# An antibody Fv against an Oscillibacter DNA-binding protein

## The covered surface

The starting antibody covered an arginine-bearing helix of the target, the loop leading into that helix and part of the C-terminal tail. The target was a DNA-binding protein from Oscillibacter, and its sequence may represent just one domain.

Target sequence: MPARMRTAEGALTIIKEADPESAVSLRCIRRLINTGAVPHVAVGCKKLVNVDKLLSYFEGGTNNEN

Starting heavy-chain and light-chain variable domains: VH: QVQLQQSGAELMKPGASVKISCKATGYTFTKYYMEWVKQRPGHGLEWIGEIYPGSGETNYNEKFKGKATFTADTSSNTAYMQLSSLTSEDSAVYYCARSSPLGFEAMYYWGQGTSVTVSS VL: DIKMTQSPSSMYASLGERVTITCKASQDIKNFLSWFQQKPGKSPKTLIYRASNLADGVPSRFSGSGSGQDYSLTISSLEYEDMGIYYCLQYGSESDTFGSGTKLEIK

Predicted starting complex, target first:
């Protein structure tokens, strides 16, 4: 499948469109990117995250930092 | 051994600026969030904001935007908070605290606090 | 901003008593809640993180519970060294919010 690559802001928009009551925040997404818990690609000054991997991360639970 | 050592007490005049330091030892400084917290008698604890020293990215409580500015010096493993345009409302004890990278262990380790007194 | 309602604001309890302190968030915080103890002249000390995880070196008489908007800290059998002020912290949103604190005194 083609990767849906978005900024943290763009990824949040997709998440909120699918679930307007989601507790996911821009702060949470940026932390996942900064720590490498979800892969990102640098394009110029921007960081792009794979939205499908981000969604999979939330579906798998987040009770630890490994 | 994780340790956060803060700079000493400050006695300041209204309108001045002060810069508080928080030196981190015992862990990789660039991999953890540094939080800043204000404690004032009668007002409890207030979150001022945070910095990720690995990128310099900051996140401020809206109440403190324009009041507080965070920086980090990765060569000395030291975080700084500057408070501008001091008033008596800024008289408080200020803490730095370390949060884990994903935020599961928020403010797990604390500095000893820095007292700032602004003369009225 | 998420509001935190912590209760009681102060309490007296006897040695050996079970003590419960509560925090209610204005919205679901997904168990992103910590508990701290602060003794006079000292910095806060972490007791519980992620609602129910006991921090290293904290006695097992301390426990955290709850989910959604409602969270509790329980001391199963109060000891003299447990006097102090207790704070909750929500960190499930863009900004962090502390509860107003609970002063615990032994009668």
């Amino acid at each position: 499948m083609p990767a849906r690559m978005r900024t943290a802001e763009g990824a949040l928009t997709i998440i909120k469109e699918a679930d307007p009551e989601s507790a996911v925040s821009l702060r949470c997404i940026r932390r996942l990117i900064n720590t490498g818990a979800v892969p990102h690609v640098a394009v110029g000054c921007k960081k792009l995250v794979n939205v499908d991997k981000l969604l999979s991360y939330f579906e798998g639970g987040t009770n630890n930092e490994n | 051994q994780v340790q956060l050592q803060q700079s000493g007490a400050e006695l300041m005049k209204p309108g001045a600026s002060v810069k508080i330091s928080c030196k981190a030892t015992g862990y990789t400084f660039t991999k953890y969030y540094m939080e800043w917290v204000k404690q004032r008698p009668g007002h409890g604890l207030e979150w001022i904001g945070e910095i990720y020293p690995g990128s310099g990215e900051t996140n401020y409580n809206e109440k403190f935007k324009g009041k507080a500015t965070f920086t980090a010096d990765t060569s000395s493993n030291t975080a700084y908070m500057q408070l501008s345009s001091l008033t008596s409302e800024d008289s408080a004890v200020y803490y730095c605290a370390r949060s884990s990278p994903l935020g599961f262990e928020a403010m797990y380790y604390w500095g000893q606090g820095t007292s700032v007194t602004v003369s009225s | 901003d998420i509001k935190m309602t912590q209760s009681p604001s102060s309490m007296y309890a006897s040695l050996g008593e079970r003590v419960t302190i509560t925090c209610k968030a204005s919205q679901d915080i997904k168990n992103f809640l910590s508990w701290f103890q602060q003794k006079p002249g000292k910095s806060p000390k972490t007791l519980i993180y992620r609602a129910s995880n006991l921090a290293d070196g904290v006695p097992s008489r301390f426990s955290g519970s709850g989910s959604g908007q409602d969270y509790s800290l329980t001391i199963s059998s109060l000891e003299y060294e447990d006097m102090g002020i207790y704070y909750c912290l929500q960190y499930g949103s863009e900004s962090d919010t502390f509860g107003s604190g609970t002063k615990l005194e032994i009668k």

All structures and outcomes here were computed from models of the interface, not measured. Positions are numbered sequentially along each chain, without a standard antibody scheme. Binder residues are labelled heavy-chain or light-chain, and all others belong to the target. Each candidate was built from and compared with the reference, meaning the best design up to that point.

## Around R27, R31 and N34

For the first candidate, D to F at light-chain position 96, predicted binding to the target was lower. The aspartate, in CDR-L3, had formed a salt bridge with R27. Phenylalanine is bulkier and offers no negative charge to an arginine, which may have been the cost. The candidate had no reliable pose, so its contacts could not be read.

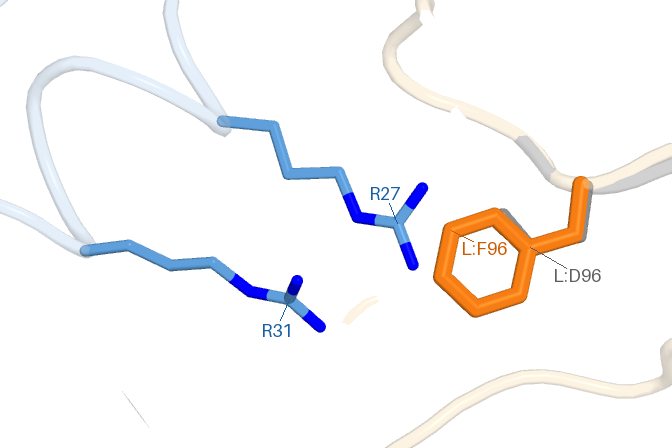
Light-chain D to F at position 96 is overlaid on the earlier pose beside R27 and R31, with the old side chain gray, the new one orange and target residues blue. In every panel, a dashed line is a polar contact in that particular model; the discussion ignores those that don't recur across predictions.

With R to Y at light-chain position 50 and D to S at light-chain position 96, binding was expected to stay about level with the reference. In CDR-L2, the arginine's hydrogen bond to N63 disappeared, and the tyrosine found no lasting partner. The serine replaced the salt bridge to R27 with a hydrogen bond, while heavy-chain L102 stopped packing against L32. A small polar group seemed able to stand in for the aspartate, although the two mutations could have offset each other. Neither was kept.

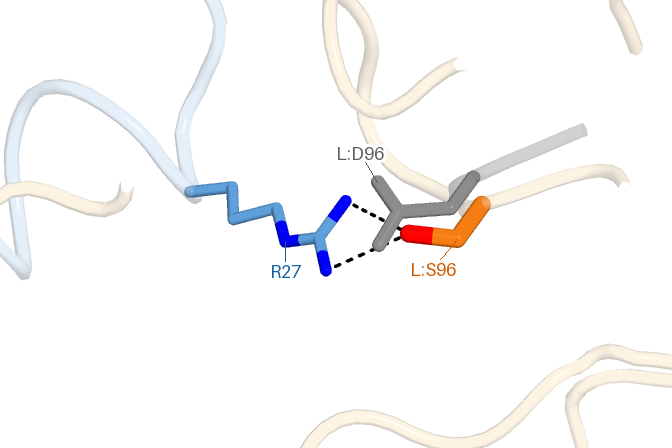
Light-chain D to S at position 96 is shown with target R27.

The candidate with E to K at heavy-chain position 50 was predicted to bind more weakly than the reference. This CDR-H2 glutamate had made salt bridges with both R27 and R31. Reversing its charge would turn that attraction into repulsion, a likely explanation, though no dependable pose emerged to confirm it.

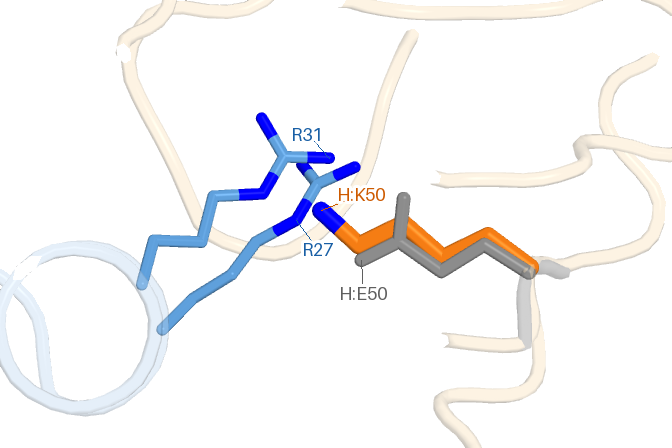
Heavy-chain E to K at position 50 is overlaid on the earlier pose with R27 and R31.

For E to K at heavy-chain position 57, also in CDR-H2, predicted affinity fell. The glutamate had been hydrogen-bonded to N34, and the lysine candidate could not be placed with confidence. Lysine cannot accept a hydrogen bond as a carboxylate does, and it may also have been unwelcome near R30.

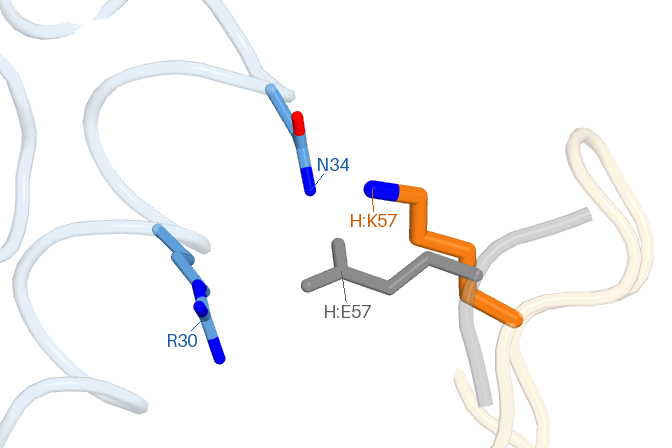
Heavy-chain E to K at position 57 is shown with R30 and N34.

Put simply, N to K at heavy-chain position 59 made the modelled binder stick less tightly. The CDR-H2 asparagine had only grazed R27, so there was little direct contact to lose. The new pose was uncertain, but adding a positive charge beside that arginine was a plausible penalty in itself.

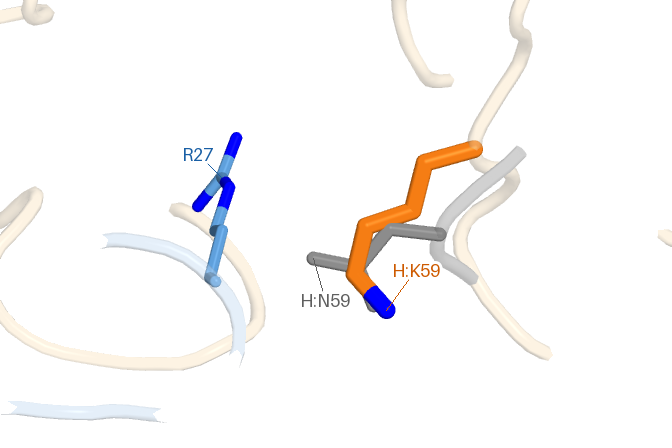
Heavy-chain N to K at position 59 is shown with R27.

For D to Q at light-chain position 96, computed binding was lower. The salt bridge to R27 was no longer possible, and the complex had no trustworthy arrangement. Glutamine is polar, like the serine tolerated in the paired candidate, but longer. Together with the phenylalanine result, this suggested that size mattered here as well as charge.

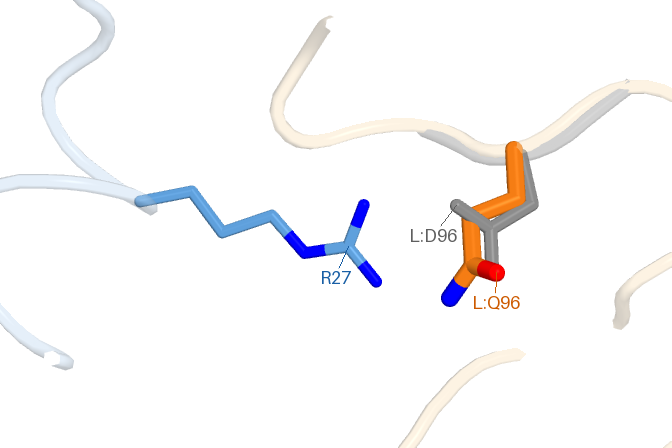
Light-chain D to Q at position 96 is overlaid on the earlier pose with R27.

With Y to K at heavy-chain position 33, binding was expected to decrease. This CDR-H1 tyrosine had lain against R31 and hydrogen-bonded to N34. An aromatic ring suits the flat, charged end of an arginine, whereas lysine would probably be repelled by it. The candidate did not settle into a credible pose, and the starting design remained the reference.

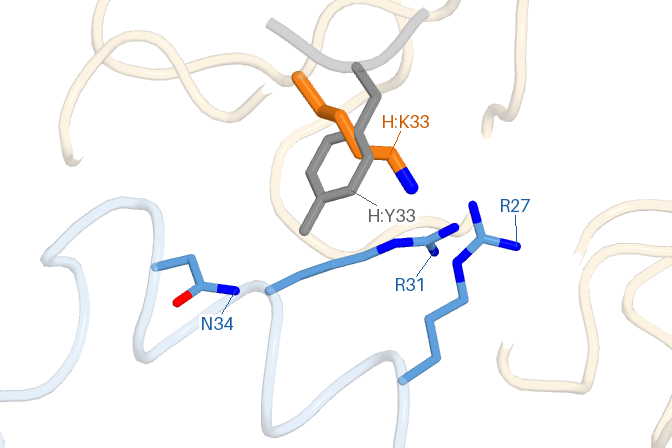
Heavy-chain Y to K at position 33 is shown with R27, R31 and N34.

## CDR-H3 and the target's tail

The candidate with E to P at heavy-chain position 105 was predicted to bind more strongly, and it became the reference. The glutamate had only brushed E65, and the proline made no persistent contact with the target, but the pose shifted. Heavy-chain Y33 gained packing on T35, heavy-chain Y52 a hydrogen bond to the N34 backbone, and heavy-chain N59 packing on R27. Heavy-chain S100 and the backbone of heavy-chain L102 gave up their hydrogen bonds to E65, and the leucine also left L32.

The benefit therefore appeared indirect. Proline may have constrained the loop in a way that seated the heavy chain better on the helix, and removing an acid near E65 may have helped.

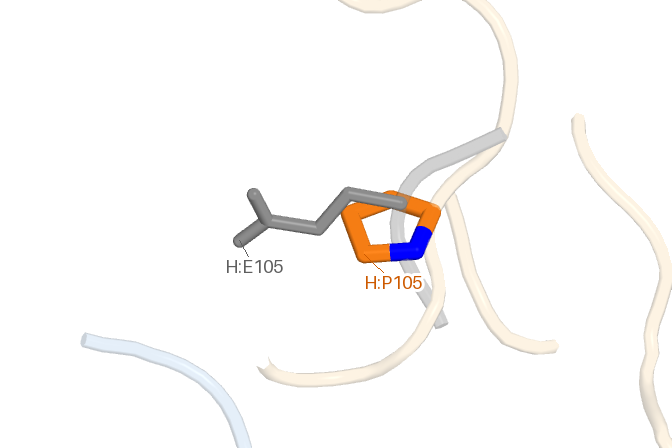
Heavy-chain E to P at position 105 is shown with the old binder overlaid on the new pose and no target residue near enough to draw.

For L to G at heavy-chain position 102, predicted affinity stayed about level. In the shifted pose, the leucine had been only in marginal contact with A37 and N64. Glycine came similarly lightly against R31, L32, T35 and Y57. The side chain seemed to contribute little, and the reference was unchanged.

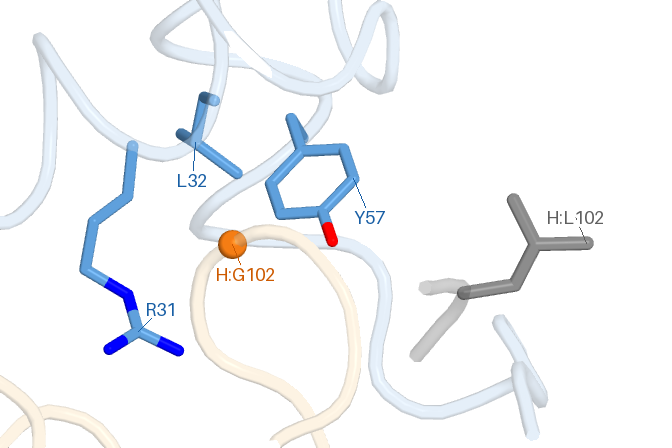
Heavy-chain L to G at position 102 is shown with R31, L32 and Y57, with the old binder overlaid on the new pose.

In the model, L to S at heavy-chain position 102 left the binder sticking much as before. Serine only skimmed A37 and N63, in place of the leucine's faint contacts with A37 and N64. Hydrophobic, polar and absent side chains had now performed alike, which suggested a permissive position. The leucine stayed.

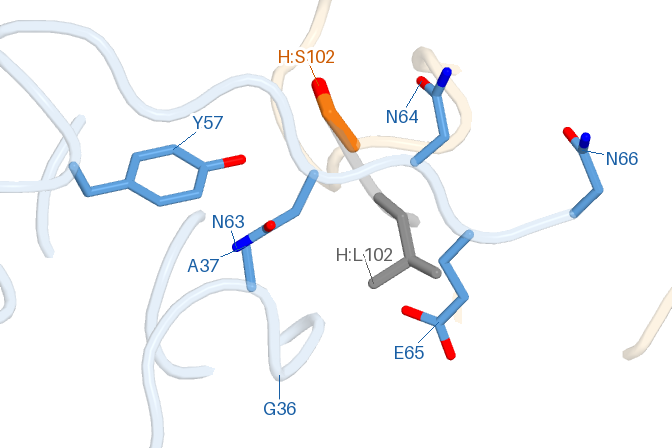
Heavy-chain L to S at position 102 is shown with G36, A37, Y57 and tail residues N63 to N66.

## The helix and the loop before it

For S to G at light-chain position 93, predicted binding was higher, and the mutation was carried forward. The CDR-L3 serine had packed on A23 while its backbone hydrogen-bonded to S25 and R27. Glycine kept the backbone bonds and lost the packing, and heavy-chain F104 gained contact with N64. These contacts did not clearly explain the gain, though glycine's wider range of backbone angles may have eased the loop's fit.

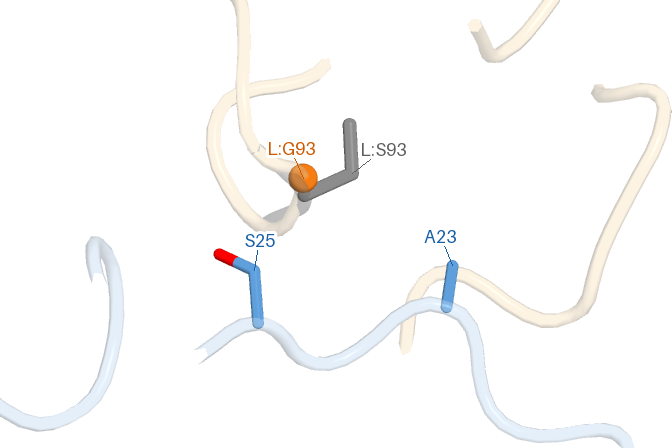
Light-chain S to G at position 93 is shown with A23 and S25.

With E to W at heavy-chain position 35, binding was expected to decrease relative to the reference. The CDR-H1 glutamate had formed a salt bridge with R31, which the tryptophan scarcely reached. Light-chain D96 picked up a salt bridge to R31 and light-chain E94 a backbone hydrogen bond to R27, while heavy-chain F104 lost N64. The rearrangement apparently could not make up for a well-placed acid.

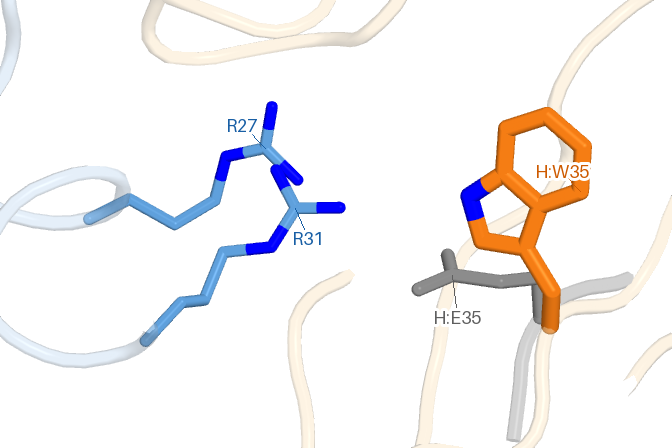
Heavy-chain E to W at position 35 is shown with R27 and R31.

The candidate with G to I at light-chain position 92 was predicted to bind far more strongly, and it became the reference. Glycine had engaged S25 through backbone hydrogen bonds alone. Isoleucine preserved those and added packing against A23, V24 and F58, a nonpolar patch well suited to a branched hydrocarbon side chain. Covering that patch was the likely source of the large gain.

Elsewhere, light-chain K30 came to rest on F58, heavy-chain Y33 packed on N34, and a close approach between the like charges of light-chain D28 and target D19 disappeared. Packing of heavy-chain F104 on N64 and of light-chain I2 on A23 was lost.

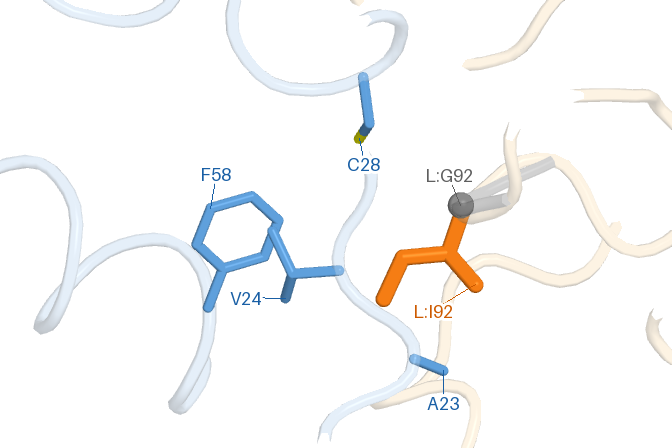
Light-chain G to I at position 92 is shown with A23, V24, C28 and F58.

## The T35 and F58 sides of the site

For S to W at heavy-chain position 99 together with L to G at heavy-chain position 102, predicted affinity rose, and both mutations were kept. The serine had hardly met R31, whereas the tryptophan packed against R31 and T35. The leucine's slight contacts with T35 and A37 gave way to a glycine with no stable contact. Heavy-chain P101 gained packing on T35 and A37, and light-chain R50 on Y57.

A broad ring lying against the helix was a plausible benefit, and the glycine alone had been neutral in an earlier background. The tryptophan was never tested alone, however, and the glycine might have made room for it, so the credit belonged to the pair.

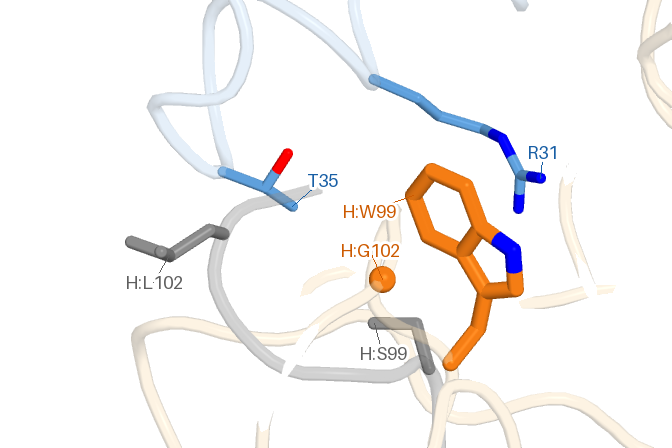
Heavy-chain S to W at position 99 and L to G at position 102 are shown with R31 and T35, with the old binder overlaid on the new pose.

Put simply, I to G at light-chain position 92 made the modelled binder stick far less tightly. The backbone bonds to S25 survived, but the packing on A23, V24 and F58 vanished. Light-chain K30 left F58, and heavy-chain W99 left T35. Light-chain I2 and the light-chain D28 backbone made contact with A23, while light-chain D28 again lay close to the like-charged D19. This reversal supported the importance of the isoleucine side chain, which was retained.

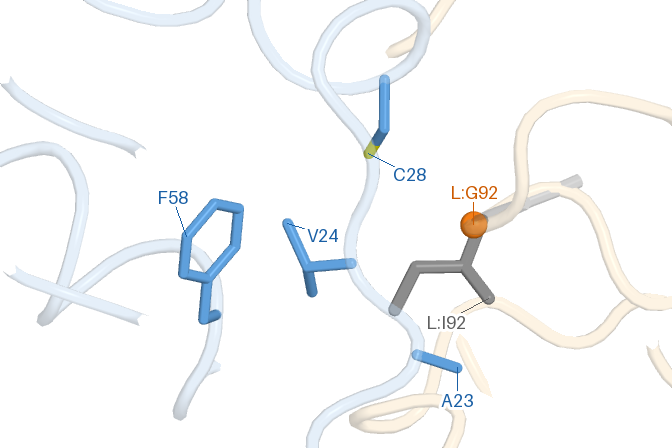
Light-chain I to G at position 92 is shown with A23, V24, C28 and F58.

For P to K at heavy-chain position 101, computed binding was lower. The proline had sat against T35 and A37, and the lysine held no consistent contact. Packing was also lost between heavy-chain W99 and T35, light-chain F32 and L32, and light-chain R50 and Y57. Such scattered losses suggested that the compact, rigid proline had helped position the binder beyond its own contacts.

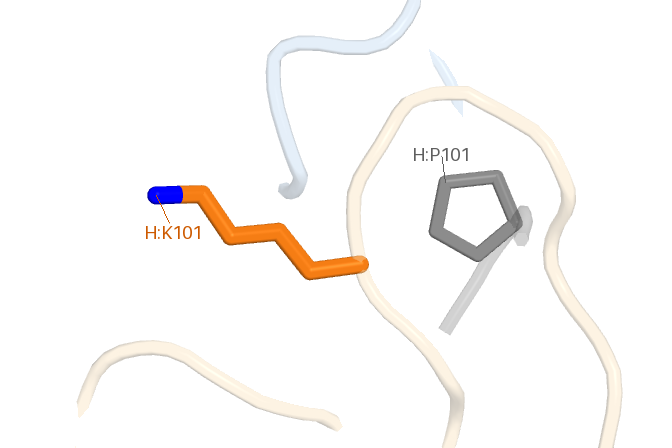
Heavy-chain P to K at position 101 is shown with the old binder overlaid on the new pose and no target residue within drawing range.

With E to Y at heavy-chain position 50 and I to L at light-chain position 92, binding was expected to decrease, and neither mutation was kept. Leucine reproduced the isoleucine's packing and backbone bonds. Tyrosine packed on R27 and R31 but could not form the glutamate's salt bridges. Heavy-chain W47 and heavy-chain N59 lost R27, and heavy-chain E57 lost its bond to N34, while light-chain E94 gained a backbone hydrogen bond to R27. The missing acid was the likelier cause, consistent with the lysine result at that position, but a cost from leucine could not be excluded.

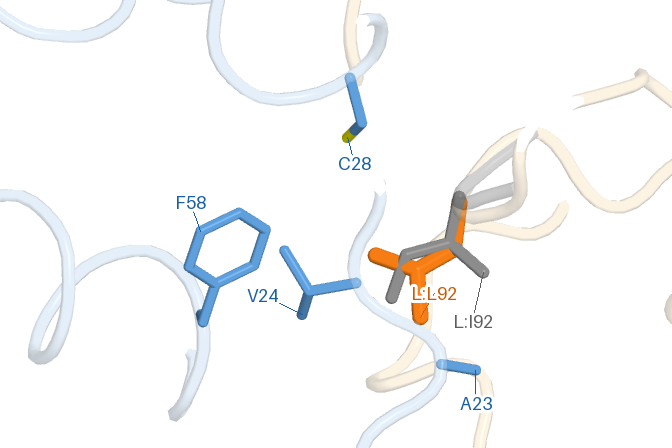
Light-chain I to L at position 92 is shown with A23, V24, C28 and F58.

## The design and the target's preferences

The best design carried heavy-chain S to W at position 99, L to G at position 102 and E to P at position 105, with light-chain G to I at position 92 and S to G at position 93. It was predicted to bind far more strongly than the starting design, and its interface was modelled with confidence.

Final sequences: VH: QVQLQQSGAELMKPGASVKISCKATGYTFTKYYMEWVKQRPGHGLEWIGEIYPGSGETNYNEKFKGKATFTADTSSNTAYMQLSSLTSEDSAVYYCARWSPGGFPAMYYWGQGTSVTVSS VL: DIKMTQSPSSMYASLGERVTITCKASQDIKNFLSWFQQKPGKSPKTLIYRASNLADGVPSRFSGSGSGQDYSLTISSLEYEDMGIYYCLQYIGESDTFGSGTKLEIK

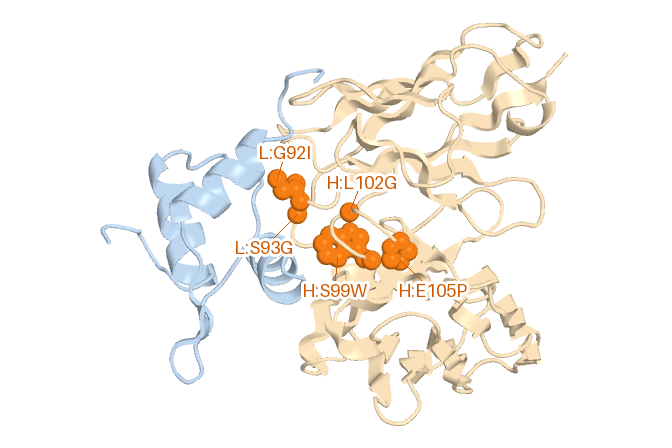
The final complex is shown with the target pale blue, the binder pale orange and side chains that differ from the start as orange spheres.

The predictions favored acids facing R27 and R31: heavy-chain E35, heavy-chain E50 and light-chain D96, although serine was tolerated at the last of these in a paired change. They favored an aromatic at heavy-chain position 33 against R31, N34 and T35, and a hydrogen-bonding glutamate at heavy-chain position 57 for N34. Lysine fared poorly everywhere it was introduced along this helix, as did aromatic replacements for the acids and glutamine at light-chain position 96.

The largest predicted gain came from a branched hydrophobic side chain at light-chain position 92 against A23, V24 and F58, with glycine next to it and the backbone bonds to S25 intact. In CDR-H3, the models preferred heavy-chain W99, paired with heavy-chain G102, against R31 and T35, along with prolines at heavy-chain positions 101 and 105. The early contacts with the tail appeared dispensable. Overall, the predictions favored matching the arginines with acids, packing the end of the helix and keeping the nonpolar patch around F58 covered.